Editing a nanobody against a bacterial nucleoside 2-deoxyribosyltransferase

A tryptophan in a loop near the start of the chain marks this site on the target, a bacterial nucleoside 2-deoxyribosyltransferase. The site also includes two helix aspartates and several polar or charged loop residues. Every structure and binding effect described here is computed, not measured.

Target sequence: MAEVIKAPEKVQWSNKKSIFLAGTIDNGQGIDWQSSVEQALSDLDITIFNPRRDDWDASWEQSIENPQFREQVEWELDHLDSSTLILMYFAPGSKSPVTLLEFGLHAVRDNLILVCEKGYWRRGNVEVVAARYGLPLYETLDHGLEIVREKLLVVNSDDKIAEPEKTDEENETDDNDGETQEA

Starting nanobody: QVQLQESGGGSVQAGGSLTLSCAASGYTISKYSFGWFRQAPGKENEGVAAIISRIGRTTYADSVKGRFTISRDNAKDTVYLRMNSLKPEDTAIYYCASSKRPARNPVDYDYWGQGTQVTVSS

Numbering runs sequentially along each chain, without an antibody scheme. All edits are to the binder, and each design is built on and compared with the baseline, the best design so far.

Q: What comes of aspartate in place of Gly56 and tyrosine in place of Arg104?

A: Predicted binding is weaker. In the baseline, Arg104 in CDR3 rests against target Val11, Trp13 and Ser82, while Gly56 in CDR2 makes no lasting contact. The new design cannot be placed reliably, and neither edit can be blamed alone.

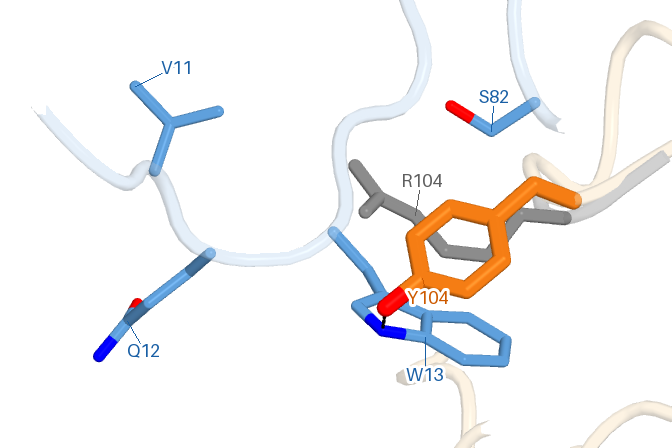
Tyrosine (orange) in place of Arg104 (gray), with target Val11, Trp13 and Ser82 (blue). In every panel, a dashed line is a polar contact in that particular model; a bond that most other predictions lack is treated as absent in the text.

Q: How does glutamine in place of Asp108 fare?

A: It weakens predicted binding. Asp108 in CDR3 hydrogen-bonds to target Thr84. A longer, neutral side chain may suit that bond less well, though glutamine's position is uncertain.

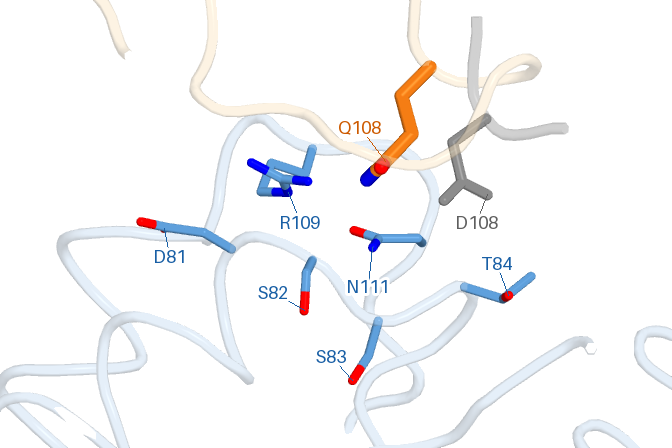
Glutamine in place of Asp108, with target Ser83, Thr84 and Asn111.

Q: What about threonine in place of Ala103, threonine in place of Asp108, glutamate in place of Asp110 and histidine in place of Tyr111?

A: These CDR3 edits give weaker predicted binding. In the baseline, Ala103 grazes target Asp81 and Ser82, Tyr111 grazes target Thr167, and the binder's Asp110 has no regular partner. Disturbing Asp108's hydrogen bond is a plausible cause, but no dependable structure confirms it.

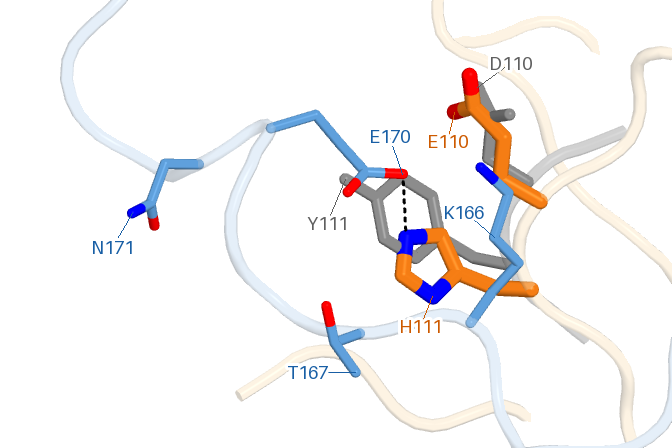
Histidine in place of Tyr111 and glutamate in place of binder Asp110, with target Lys166, Thr167 and Glu170.

Q: What follows from aspartate in place of Lys31, arginine in place of Lys100, phenylalanine in place of Arg104 and serine in place of Pro106?

A: Predicted binding comes out weaker. Of the replaced residues, only Arg104 does more than brush the target. A rigid ring may fit poorly beside target Trp13, but the edits are not separated and their contacts are unresolved.

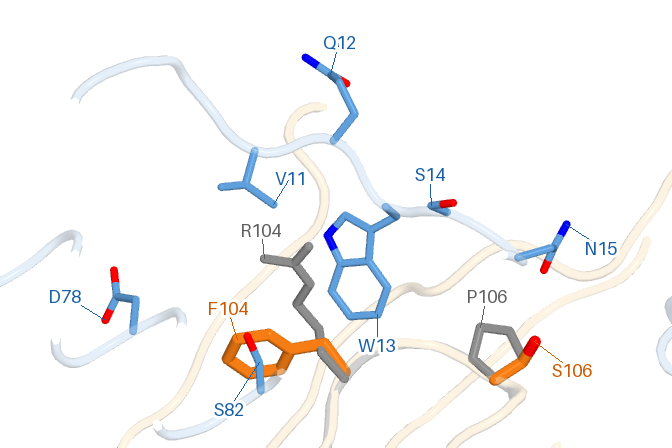
Phenylalanine in place of Arg104 and serine in place of Pro106, overlaid on the baseline pose with target Trp13, Ser14 and Asn15.

Q: What happens with tryptophan in place of Pro102 and alanine in place of Val107?

A: The pair makes predicted binding weaker. In the baseline's CDR3, Pro102 lies against target Asp81 and Arg109, and Val107 against target Lys17. The edits may cost loop rigidity or packing, although the model settles on no clear arrangement.

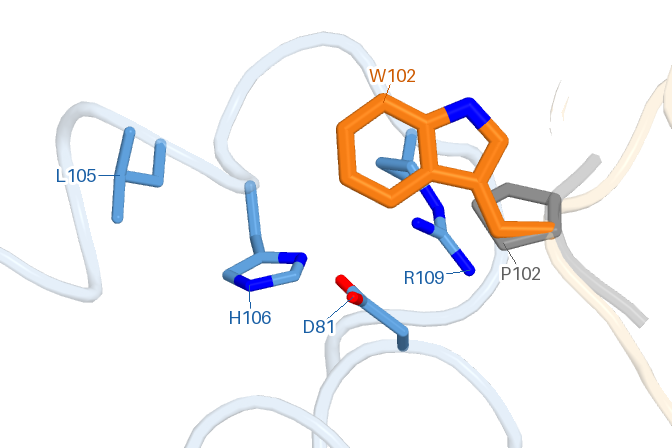
Tryptophan in place of Pro102, with target Asp81 and Arg109.

Q: What does asparagine in place of Arg104 do?

A: Predicted binding is weaker. Short, polar asparagine probably cannot cover target Val11 and Trp13 as arginine's long carbon chain does. Its own contacts are uncertain.

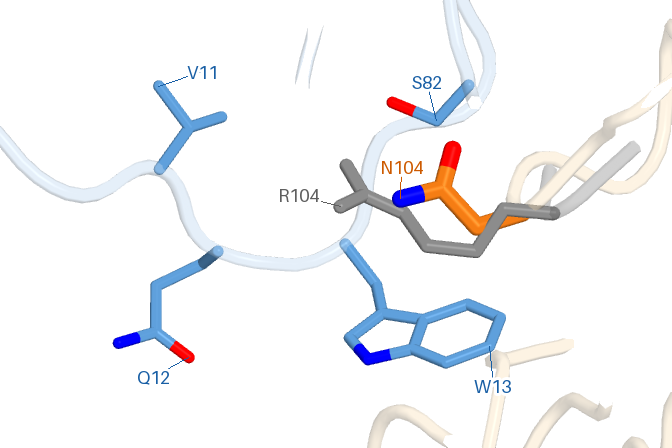
Asparagine in place of Arg104, with target Val11, Trp13 and Ser82.

Q: How does methionine in place of Arg104 fare?

A: Predicted binding is stronger, and this design becomes the baseline. The binder shifts, with Met104 touching target Trp13 and Ser82 but not Val11. Methionine is long and flexible like arginine but uncharged, which may suit the tryptophan's nonpolar face.

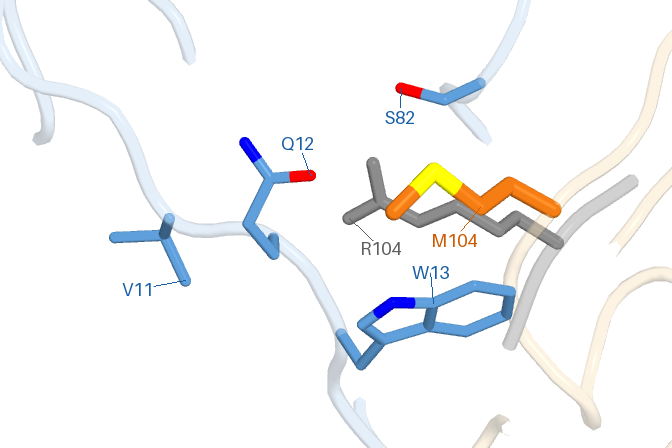
Methionine in place of Arg104, with target Val11, Trp13 and Ser82.

Q: What comes of aspartate in place of Lys31 and valine in place of Thr59?

A: Together they strengthen predicted binding, and both are kept. Position 31 in CDR1 has no stable contact before or after. Position 59 in CDR2 stays against target Trp13, where trading a hydroxyl for a methyl may improve nonpolar packing. As the binder moves, Met104 reaches target Val11, and Ala103 forms a hydrogen bond with target Asp81, backbone to backbone. Neither edit earns sole credit.

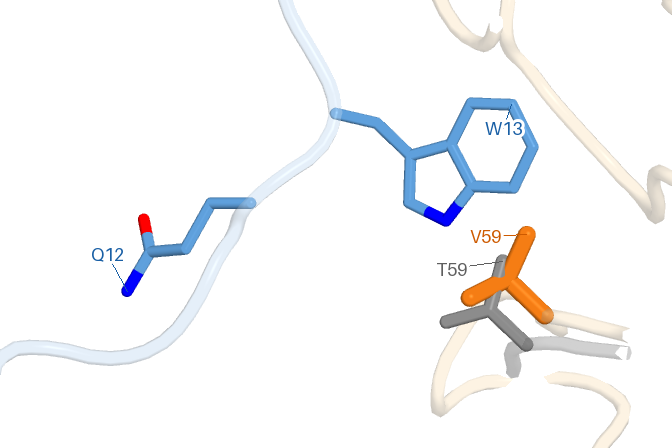
Valine in place of Thr59, with target Gln12 and Trp13.

Q: What about serine in place of Asp108 and aspartate in place of Tyr111?

A: Predicted binding is much weaker. In the baseline, Asp108 bonds to target Thr84 and Tyr111 leans on target Ala183. The new contacts cannot be trusted, but every design replacing Asp108 has lost ground, suggesting that its carboxylate matters.

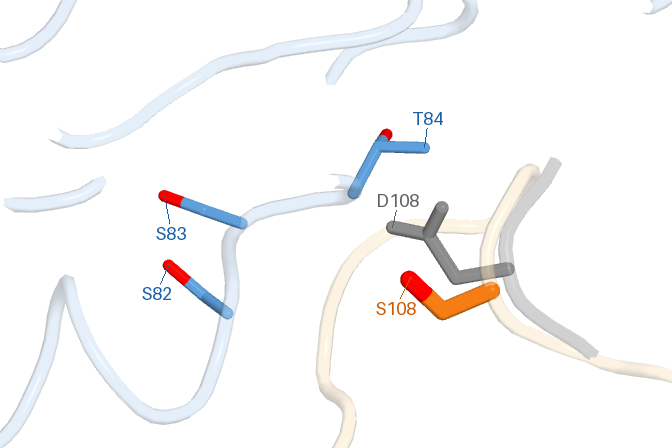
Serine in place of Asp108, overlaid on the baseline pose with target Ser82, Ser83 and Thr84.

Q: What happens with leucine in place of Arg101 and arginine in place of Pro102?

A: The result is far weaker predicted binding. Arg101 in CDR3 forms a salt bridge with target Asp110 and touches target Asn111. Leucine cannot make that bridge, and arginine at 102 could be repelled by target Arg109. Without a reliable placement, both explanations remain inferences.

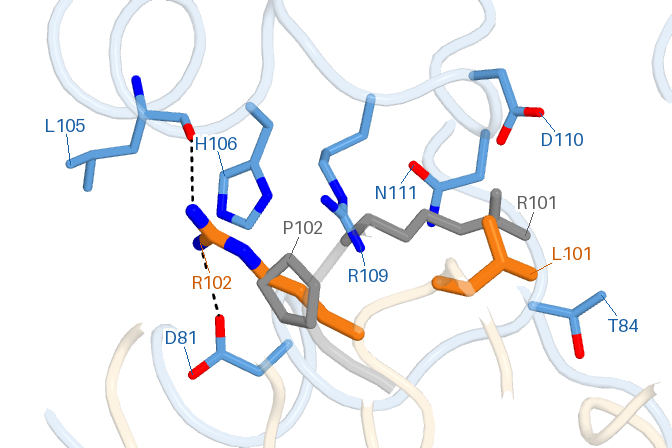
Leucine in place of Arg101 and arginine in place of Pro102, with target Asp81, Arg109, Asp110 and Asn111.

Q: What follows from asparagine in place of Pro102 and tyrosine in place of Met104?

A: Predicted binding becomes much weaker. In a shifted pose, Tyr104 keeps contact with target Trp13 and Ser82 and adds a backbone hydrogen bond to Trp13, which binder Ala61 now also touches. However, Asn102 only skims target Asp81 and Arg109, Arg101 loses target Asp110 and Asn111, and Ala103 loses its backbone bond. The losses along CDR3 seem to outweigh the gains at the tryptophan.

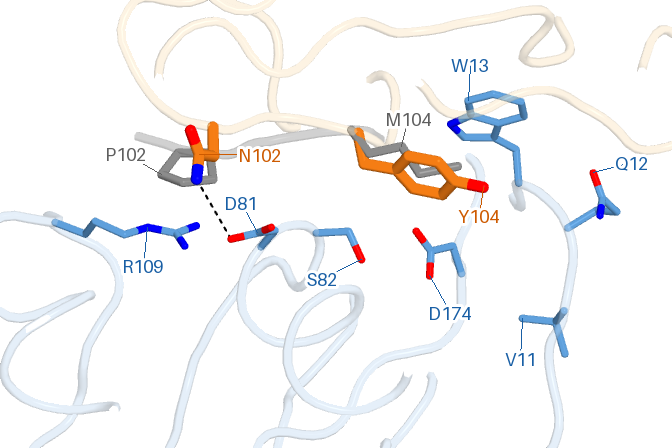
Asparagine in place of Pro102 and tyrosine in place of Met104, with target Trp13, Asp81, Ser82 and Arg109.

Q: What comes of methionine in place of Phe34, tyrosine in place of Arg54, threonine in place of Ile55 and alanine in place of Pro106?

A: Predicted binding is stronger, so all four join the baseline. Thr55 in CDR2 hydrogen-bonds to target Asp81, which isoleucine's side chain cannot do. Positions 34 and 54 remain without steady contacts, and Ala106 gives up proline's faint touch on target Ser14 and Asn15. The binder shifts, losing Ala103's backbone bond and framework Phe37's contact with target Trp13. The new bond may help, but no design isolates it.

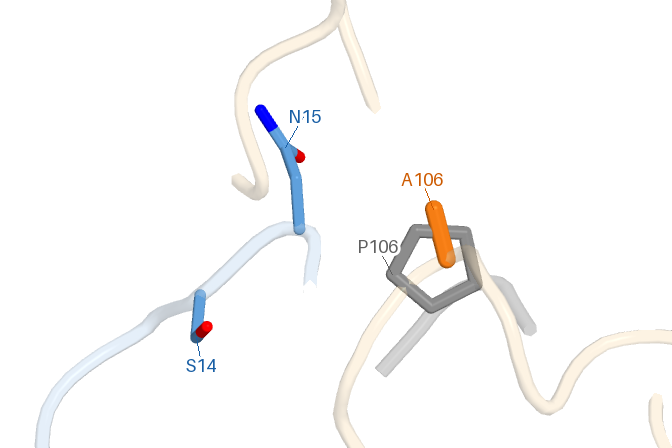
Alanine in place of Pro106, with target Ser14 and Asn15.

Q: What about histidine in place of Thr55, glutamate in place of Pro102 and aspartate in place of Val107?

A: They make predicted binding far weaker. The edits remove the threonine bonded to target Asp81, the proline beside that aspartate and the valine against target Lys17. Glutamate could also repel Asp81, though the new geometry is unclear.

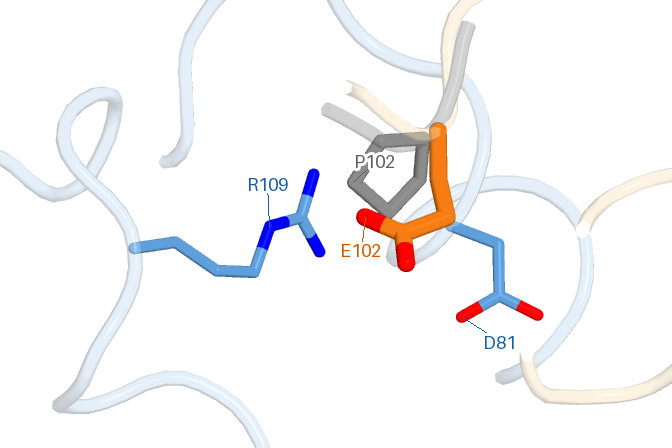
Glutamate in place of Pro102, with target Asp81 and Arg109.

Q: What does phenylalanine in place of Arg57 do?

A: This single edit leaves predicted binding much weaker. Arg57 in CDR2 forms salt bridges with target Asp78 and Asp81 and hydrogen-bonds to the Asp78 backbone. No convincing complex emerges with phenylalanine, probably because an uncharged ring offers neither interaction to this acidic helix.

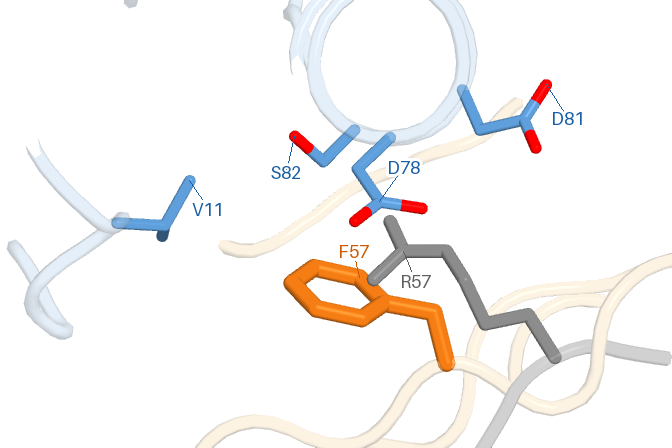
Phenylalanine in place of Arg57, with target Asp78 and Asp81.

Q: What happens with serine in place of Thr28, valine in place of Ser53 and valine in place of Ser99?

A: Predicted binding is stronger, and all three are kept. These positions, one in each CDR, have no persistent target contact before or after, so their own contacts do not explain the gain. The binder resettles: framework Asn45 and Tyr95 meet target Ile161, and Asn45 makes a backbone hydrogen bond to target Asn15. Thr55 loses its bond to target Asp81, and Arg57 its bond to the target Asp78 backbone.

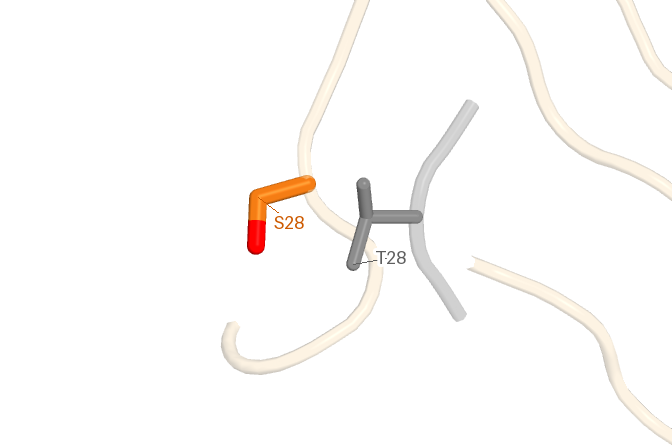
Serine in place of Thr28, with no target residue near enough to show.

This last design is the best overall, with far stronger predicted binding than the start. It carries Ser28, Asp31, Met34, Val53, Tyr54, Thr55, Val59, Val99, Met104 and Ala106.

Final nanobody: QVQLQESGGGSVQAGGSLTLSCAASGYSISDYSMGWFRQAPGKENEGVAAIIVYTGRTVYADSVKGRFTISRDNAKDTVYLRMNSLKPEDTAIYYCASVKRPAMNAVDYDYWGQGTQVTVSS

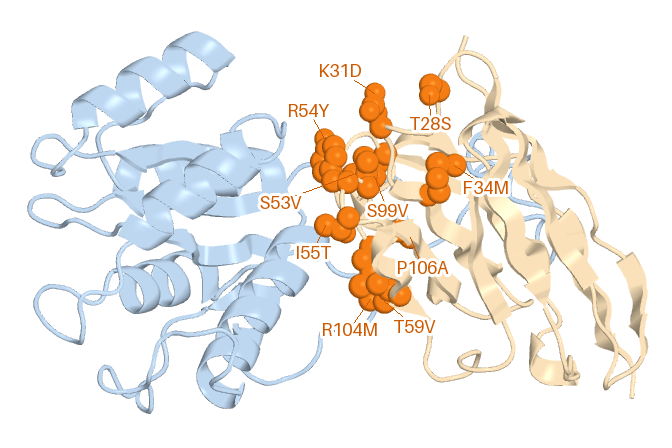
The final complex, with the target pale blue, the binder pale orange and side chains that differ from the start as orange spheres.

The predictions favor a binder that meets target Trp13 with nonpolar side chains: flexible methionine at 104 and, less certainly, valine at 59. Elsewhere they favor matched polar partners, with Arg57 for target Asp78, Arg101 for target Asp110 and Asp108 for target Thr84. Pro102 and Val107 supply compact packing, while Asn105 hydrogen-bonds to the target Ser14 backbone. Framework residues extend the interface to target Asn15 and Ile161.

Single edits argue against phenylalanine at 57, asparagine at 104 and glutamine at 108. Aromatic rings at 104 and replacements of Arg101, Pro102 or Val107 also look unfavorable in the predictions, though that evidence comes only from combined edits.